Nanobody variants against a Dialister UPF0102 protein

The surface this nanobody covers is one side of a helix, together with the loops and strands beside it, on the UPF0102 protein HMPREF9083_0315 from Dialister. Every structure and outcome here is a computed prediction, with no binding experiment behind it.

Target sequence: MKKSEFGRYGEELAEKYLEKKGFKLLAKNFRRRHGEIDLIMQDGETWVFVEVKARTNKRFGEPIESVTPYKREHIRYCANMYLYMKQEEDRQVRFDVVEIMIYPGKEPVYRHVVNAF

Starting nanobody: QVQLQESGGGLVQPGGSLRLSCAASGFTFSDYTLYWVRQAPGEGREWVSVITAGDVEPYYADSVKGRFTIARDNVKNTLYLLMDSLKSDDTAVYYCAALHKSIILRYNNLHWGQGTQVTVSS

Folding the sequences together gives this model.
Amino acid sequence: MKKSEFGRYGEELAEKYLEKKGFKLLAKNFRRRHGEIDLIMQDGETWVFVEVKARTNKRFGEPIESVTPYKREHIRYCANMYLYMKQEEDRQVRFDVVEIMIYPGKEPVYRHVVNAF
Amino acid sequence: QVQLQESGGGLVQPGGSLRLSCAASGFTFSDYTLYWVRQAPGEGREWVSVITAGDVEPYYADSVKGRFTIARDNVKNTLYLLMDSLKSDDTAVYYCAALHKSIILRYNNLHWGQGTQVTVSS
Repeated sequence: MKKSEFGRYGEELAEKYLEKKGFKLLAKNFRRRHGEIDLIMQDGETWVFVEVKARTNKRFGEPIESVTPYKREHIRYCANMYLYMKQEEDRQVRFDVVEIMIYPGKEPVYRHVVNAF
Repeated sequence: QVQLQESGGGLVQPGGSLRLSCAASGFTFSDYTLYWVRQAPGEGREWVSVITAGDVEPYYADSVKGRFTIARDNVKNTLYLLMDSLKSDDTAVYYCAALHKSIILRYNNLHWGQGTQVTVSS
């Protein structure tokens, strides 16, 4: 599986996982010049900007990788542009991480970090 | 203290042009995303344009795209709105607003100017 296909597969798994938790999809792969947001979901009244981390070689229980300060700045930039473009400057927002461990012949393992940053 | 002061408004004929300026002081101008917002009489506020702090990336409302140009001068601490091909529907009070690049967009997190009147009339 090519790296680009693997990333899209991970995002698809994260979307379905969050939809099963009652989230609604607002947008996928929202891109600006210097940043992108993997998934934008709605959880009740809150708009959730989701960073997806898909892995094939991580053992269960290993720490989830943090989002770097530079990546956080770019994600917030994209989120503000999304809010501006939708004219939702008073919308409640949250930034989450979904990590997905993918193993051959097994169901994926999900870890959802609410308010990750 | 944060201060924003708009200028350059006035009366102009349809098809005319104006340049609005917003002079800023009391904060590190280059760290702020800057907005133009307008309000016509009896209407809610409309977001006209935005220019970001870091990448200086402009974005425009559909109603003004292709006619208006937002620009910033981080040396003079001044935000501009160049308005071309003006229509009567552009008549409004125009406000500049500022938001620190690290703060999520909320109406109450914005610093606002006093506004400048633009009137497009024959």

Residues are numbered sequentially along each chain, not by an antibody scheme. Each step modifies the best design so far and is compared with it, and its changes are dropped unless said to be kept. In the questions, the residues being replaced are the binder's and those they touch are the target's.

Q: Asp55 in CDR2 rests against His34. Leu105 in CDR3 lies among Asn80, Leu83, Tyr84 and Glu89, with a backbone hydrogen bond to Asn80. Is D55S+L105G predicted to strengthen or weaken binding?

A: Predicted to weaken it greatly. No reliable binding pose emerges. Glycine probably leaves the leucine's space against the helix empty.

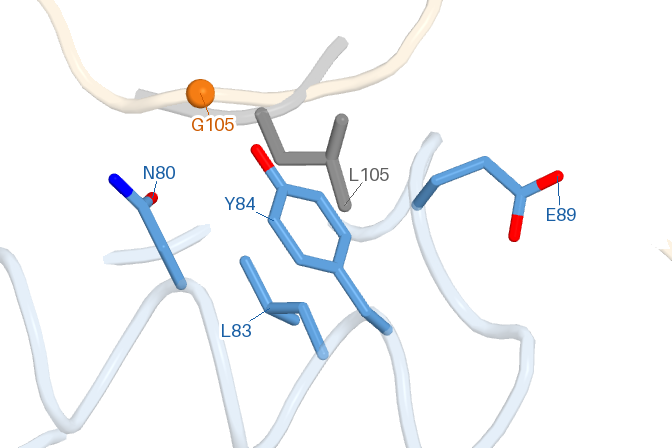
L105G beside target Asn80, Leu83, Tyr84 and Glu89, with the old side chain gray, the new residue orange and the target's residues blue. Dashes in these pictures mark polar contacts in a single prediction; the text counts only contacts that most of the models share.

Q: Tyr35 in CDR1 touches Tyr84, Glu57 has a salt bridge to Arg32 and a hydrogen bond to Tyr77, and Leu105 sits against the helix. How does Y35V+E57W+L105N rate for predicted binding?

A: Harmful, most likely. The binder's placement is uncertain. Polar asparagine may suit the leucine's site poorly, though any of these changes could contribute.

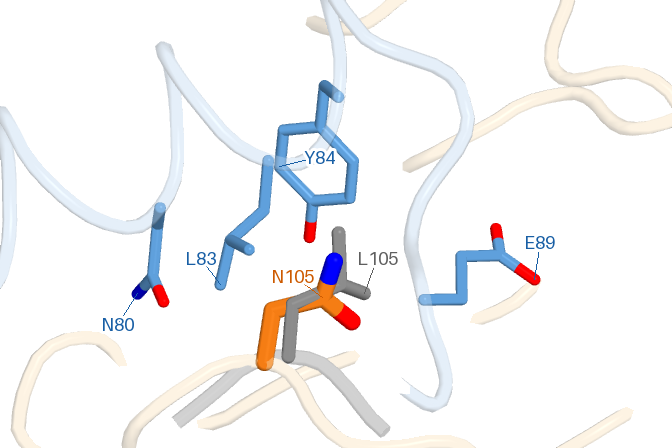
L105N with target Asn80, Leu83, Tyr84 and Glu89.

Q: Thr52 in CDR2 leans on Tyr77, and Leu105 on Leu83 and Tyr84. Is T52Y+L105H expected to enhance or reduce affinity?

A: Expected to reduce it sharply. There is no dependable model of the complex, but the new rings may crowd the helix.

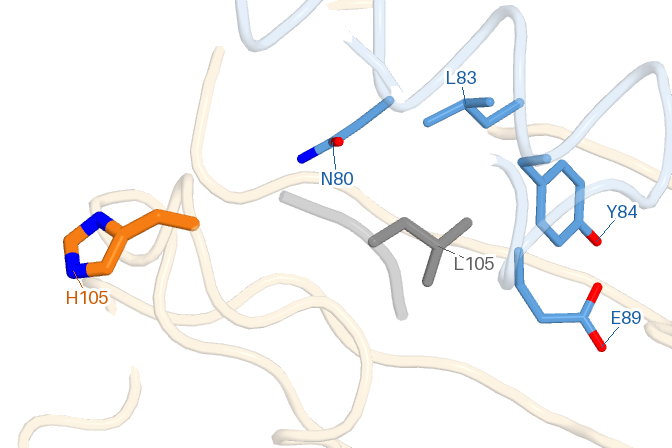
L105H laid onto the earlier pose, with target Asn80, Leu83, Tyr84 and Glu89.

Q: In CDR3, Leu99 grazes Asn80 and Arg106 hydrogen-bonds to the backbone of Arg91. Is L99Y+R106P predicted to strengthen or weaken binding?

A: Predicted to weaken it greatly. The contacts are unresolved. Proline restricts the backbone and could distort CDR3, or the tyrosine may not fit.

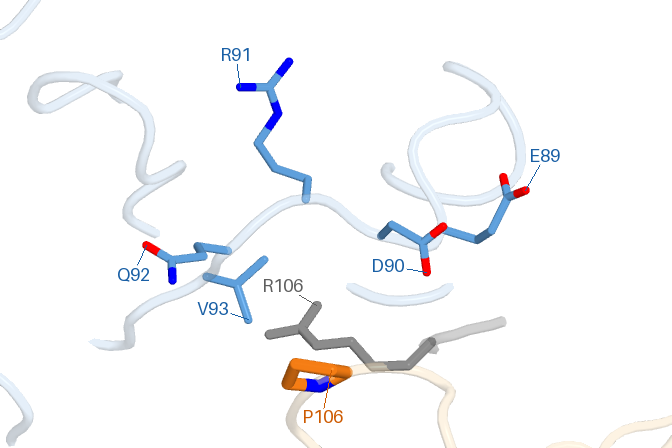
R106P laid onto the earlier pose, with target Glu89 through Val93.

Q: In CDR2, Val50 meets Met81 and Tyr84, while Glu57 pairs with Arg32. How does V50L+E57R rate for predicted binding?

A: Very harmful, most likely. No trustworthy pose results. The new arginine may be repelled by target Arg32 and Arg33, and leucine may fit less neatly than valine.

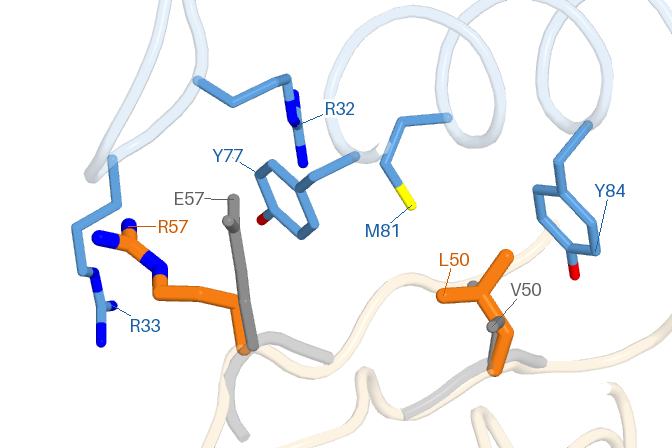
V50L+E57R laid onto the earlier pose, with target Arg32, Arg33, Tyr77, Met81 and Tyr84.

Q: Leu99 only brushes Asn80, as Lys101 in CDR3 does Glu73. Is L99I+K101D expected to enhance or reduce affinity?

A: Expected to reduce it sharply. The pose is uncertain, and such faint contacts hardly explain the loss, although aspartate might repel target Glu73.

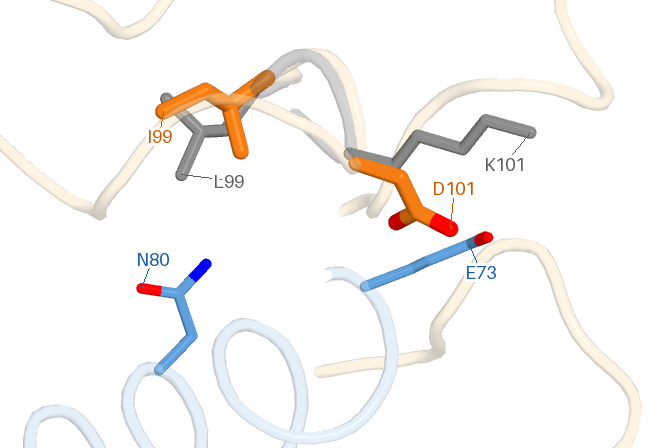
L99I+K101D with target Glu73 and Asn80.

Q: Thr52 touches Tyr77, and Leu105 nestles between Asn80 and Tyr84. Is T52S+L105I predicted to strengthen or weaken binding?

A: Predicted to weaken it. Even these conservative changes leave no clear pose, which suggests that side-chain shape matters along the helix.

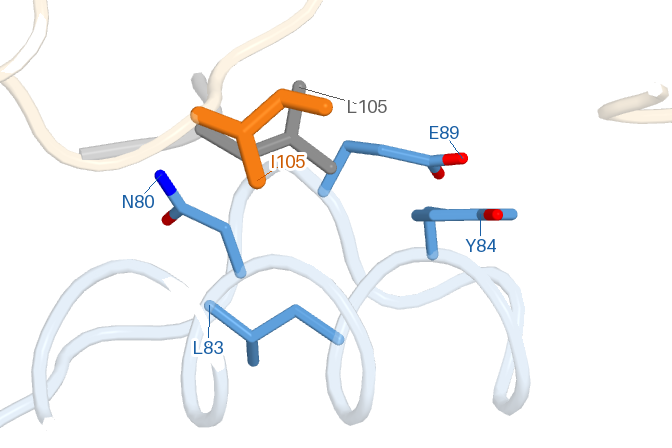
L105I with target Asn80, Leu83, Tyr84 and Glu89.

Q: Leu99 skims Asn80, Ile104 in CDR3 tucks against Leu83, Val93 and Phe95, and Arg106 bonds to the Arg91 backbone. How does L99D+I104V+R106S rate for predicted binding?

A: Very harmful, most likely. The binder cannot be placed reliably. Valine may underfill the hydrophobic patch, serine may fall short of the target's backbone, and aspartate adds a possibly awkward charge.

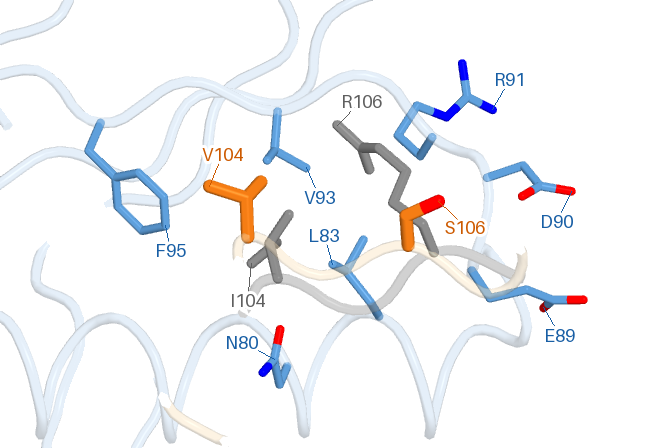
I104V+R106S laid onto the earlier pose, with target residues including Leu83, Arg91, Val93 and Phe95.

Q: Tyr59 in CDR2 covers Met81, Tyr84 and Met85, while Leu99 lies at the edge of Asn80. Is Y59V+L99I expected to enhance or reduce affinity?

A: Expected to reduce it sharply. No convincing complex forms. Losing the ring plausibly costs packing, but L99I also appeared in an earlier poor variant and may share the blame.

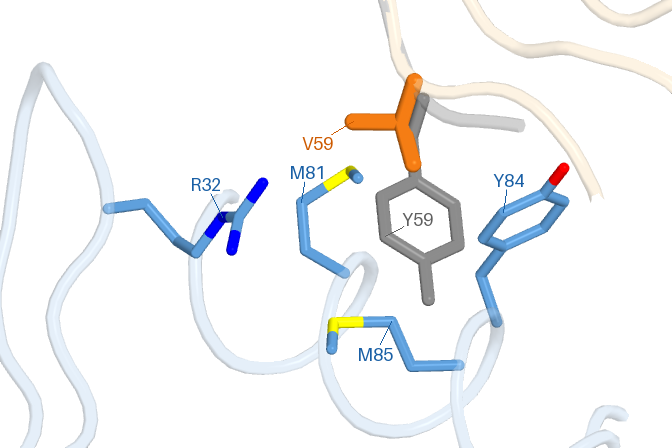
Y59V with target Arg32, Met81, Tyr84 and Met85.

Q: Ile103 in CDR3 makes a backbone hydrogen bond to Asn80, and Arg106 bonds to the Arg91 backbone. Is I103V+R106Q predicted to strengthen or weaken binding?

A: Predicted to strengthen it greatly, and both changes are kept. Val103 and Gln106 preserve those bonds. Elsewhere, backbone hydrogen bonds appear from binder Trp47 to target Gln87 and from binder Ala61 to target Tyr84. The binder's Ser49 bond and Tyr59 packing with Tyr84 disappear, as does its Glu57 salt bridge. The local contacts do not explain the gain, though removing a positive charge near target Arg91 may help the binder settle.

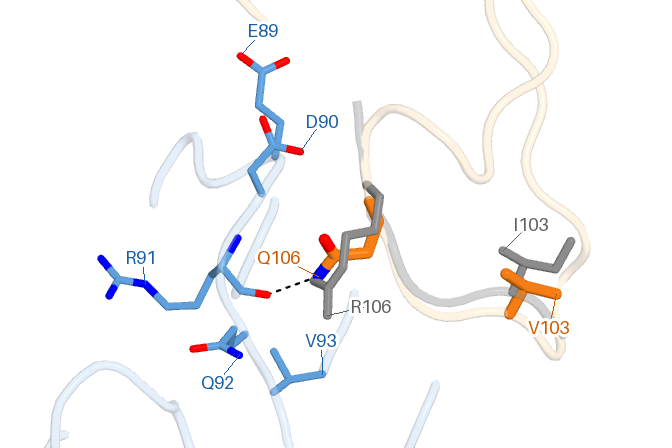
I103V+R106Q with target Glu89 through Val93.

Q: Tyr35 rests against Tyr84, and Asp55 against His34. How does Y35V+D55N rate for predicted binding?

A: Very harmful, most likely. The pose becomes doubtful. Valine probably cannot reach as far as the ring did, and target His34 may prefer an acidic neighbor, but the effects cannot be separated.

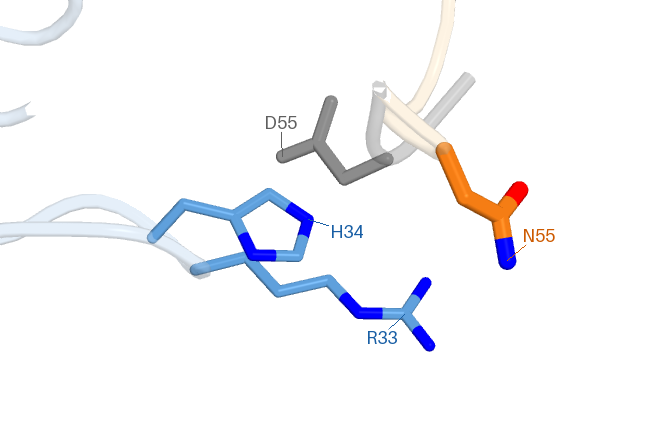
D55N with target Arg33 and His34.

Q: Ala53 in CDR2 has no consistent contact, Lys101 grazes Glu73, and Ile104 sits on Leu83, Val93 and Phe95. Is A53F+K101M+I104H expected to enhance or reduce affinity?

A: Expected to reduce it sharply. The interface is unresolved. A polar histidine on the hydrophobic patch is one plausible cause.

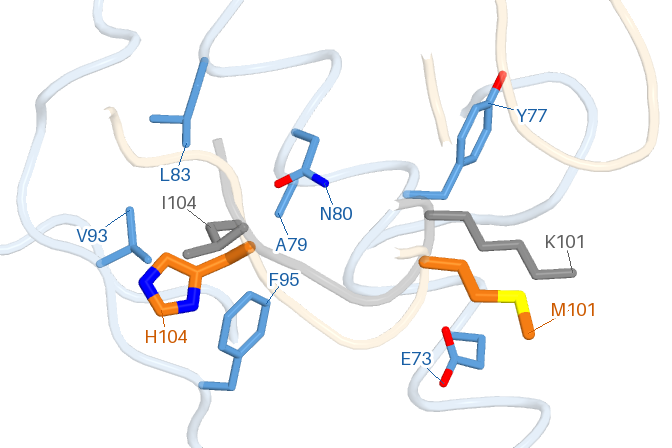
K101M+I104H with target residues including Glu73, Leu83, Val93 and Phe95.

Q: Glu57 now lies against Arg33. In CDR3, Ser102 brushes Arg76 and Tyr107 shares a backbone-to-backbone hydrogen bond with Glu89. Is E57M+S102H+Y107R predicted to strengthen or weaken binding?

A: Predicted to strengthen it, and all three changes carry forward. Met57 stays against target Arg33, and His102 meets target Glu73. Arg107 retains the backbone bond and adds packing and salt bridges with target Glu89 and Asp90. Matching this acidic loop with a positive charge probably contributes.

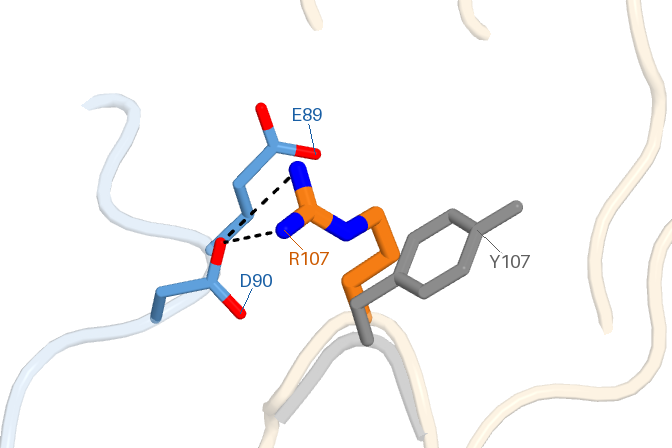
Y107R with target Glu89 and Asp90.

Q: Tyr35 touches Tyr84, Val50 touches Met81 and Tyr84, and Arg107 pairs with Glu89 and Asp90. How does Y35N+V50Y+R107Y rate for predicted binding?

A: Harmful, most likely. The binder shifts, with Asn35 hydrogen-bonding to target Tyr84, Tyr50 leaning on that same ring, and Tyr107 just reaching target Asp90. Framework Arg45 loses a salt bridge to target Glu89, and Trp47 lets go of target Gln87. New packing elsewhere apparently cannot offset these losses.

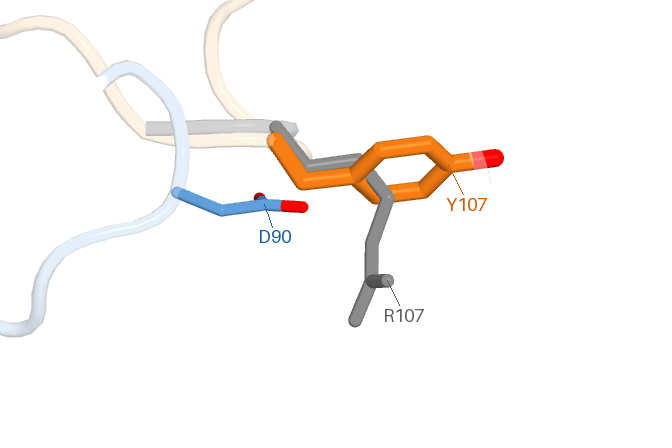
R107Y with target Asp90, the old binder laid onto the new pose.

Q: Met57 lies along Arg33, and Tyr59 touches Met81. Is M57E+Y59D expected to enhance or reduce affinity?

A: Expected to reduce it sharply. In a shifted pose, Glu57 contacts target Arg33 and His34, while Asp59 leaves Met81 for a salt bridge with target Arg32. Binder Tyr35 loses target Tyr84, and Trp47 moves from target Gln87 to Met81 and Met85. The added acids may draw the binder toward the arginines at the expense of its fit on the helix.

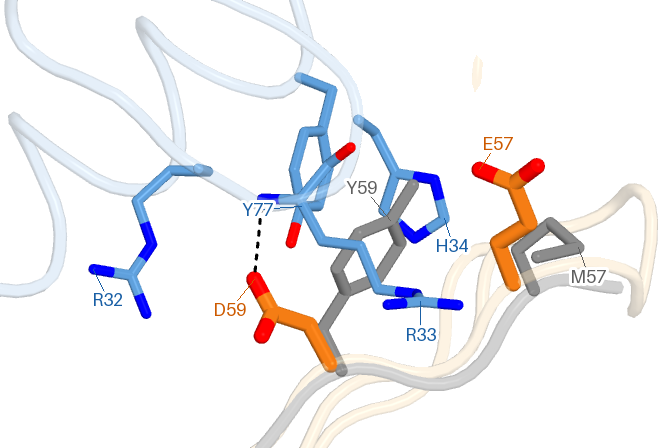
M57E+Y59D with target Arg32, Arg33, His34 and Tyr77, the old binder laid onto the new pose.

Q: Met57 contacts Arg33, and Arg107 forms salt bridges with Glu89 and Asp90. Is M57E+R107Y predicted to strengthen or weaken binding?

A: Predicted to weaken it. Glu57 still meets target Arg33 and adds a hydrogen bond to Tyr77. Tyr107 keeps the backbone bond and packing with target Glu89, but the salt bridges vanish, which is the likeliest cost.

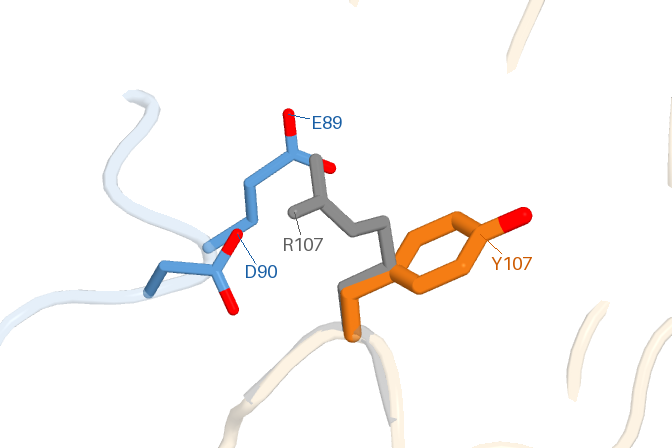
R107Y with target Glu89 and Asp90.

Q: Asp55 rests on His34 and hydrogen-bonds to it and to Tyr77, while Tyr59 touches Met81. How does D55E+Y59H rate for predicted binding?

A: Beneficial, most likely, and both changes are kept. Glu55 holds target His34 but no longer bonds to Tyr77. His59 fits against target Met81, Tyr84 and Met85, with backbone and side-chain hydrogen bonds to Tyr84, while binder Val48 and Ala61 lose their backbone bonds to it. A smaller polar ring seems to suit this end of the helix.

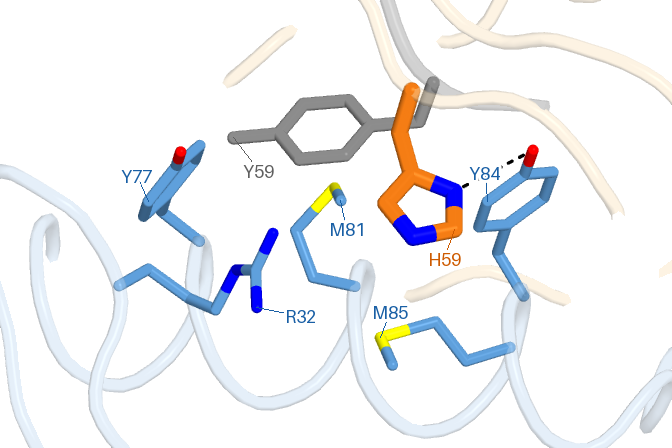
Y59H with target Arg32, Tyr77, Met81, Tyr84 and Met85.

Q: Glu55 touches and hydrogen-bonds to His34, and Met57 lies against Arg33. Is E55D+M57E expected to enhance or reduce affinity?

A: Expected to do neither, so the best design so far stands. Asp55 makes the same contacts. Glu57 stays by target Arg33 and adds a salt bridge to Arg32 and a hydrogen bond to Tyr77, while binder Ile104 trades target Leu83 for Arg76. The new polar bonds may only repay the cost of shedding water. This tolerance hints that positions 59 and 107 mattered more than 55 and 57 in the preceding few steps.

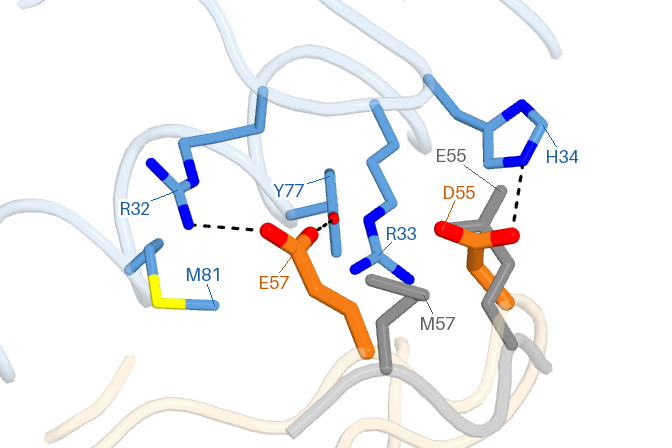
E55D+M57E with target Arg32, Arg33, His34, Tyr77 and Met81.

Q: Glu55 bonds to His34. Leu105 sits against Asn80, Tyr84 and Glu89, with its backbone bond to Asn80. Is E55Q+L105V predicted to strengthen or weaken binding?

A: Predicted to weaken it greatly. No reliable pose remains. Valine is probably too short for the leucine's site, and the lost charge at binder position 55 may add to the damage.

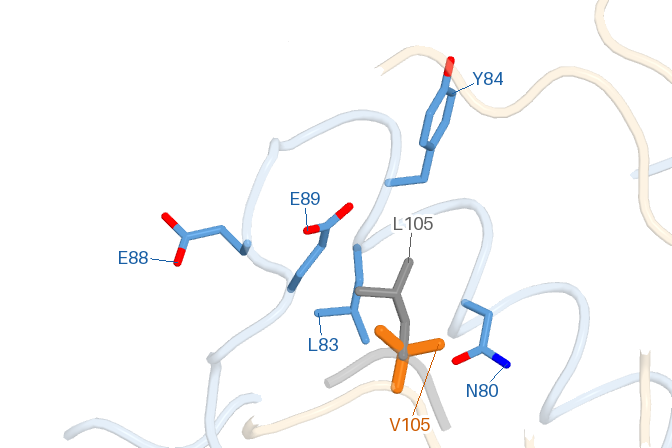
L105V with target Asn80, Leu83, Tyr84, Glu88 and Glu89.

The best design overall carries D55E+E57M+Y59H+S102H+I103V+R106Q+Y107R. It is predicted to bind far better than the start, and its interface is modelled with confidence.

Final nanobody: QVQLQESGGGLVQPGGSLRLSCAASGFTFSDYTLYWVRQAPGEGREWVSVITAGEVMPHYADSVKGRFTIARDNVKNTLYLLMDSLKSDDTAVYYCAALHKHVILQRNNLHWGQGTQVTVSS

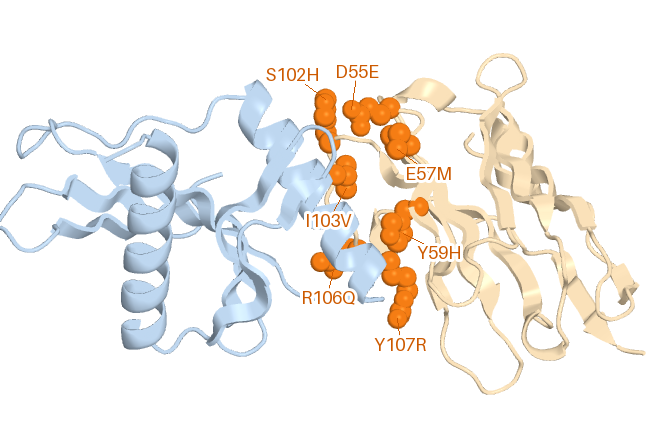
The whole final complex, with the target pale blue, the binder pale orange and side chains that differ from the start as orange spheres.

Against this target, the predictions favor a CDR3 with closely fitted hydrophobic side chains: Ile104 on target Leu83, Val93 and Phe95, and Leu105 among target Asn80, Tyr84 and Glu89. Every variant replacing either fares worse, though always alongside other changes. Val103 and Gln106 are favored as a pair, keeping hydrogen bonds to target Asn80 and the Arg91 backbone. The target's acidic Glu89 and Asp90 appear to want positive partners, supplied by binder Arg107 and, for Glu89, Arg45.

The predictions also favor surrounding target Tyr84 with binder Tyr35, Trp47, a compact Val50 and a ring at position 59, preferably histidine. Binder Thr52 sits against target Tyr77, an acid of either length at position 55 suits target His34, and position 57 accepts methionine or glutamate. They argue against shrinking the CDR3 anchors or making them polar, removing the rings at 35 and 59, replacing Leu99 or Lys101, and gaining a salt bridge at the price of the fit along the helix.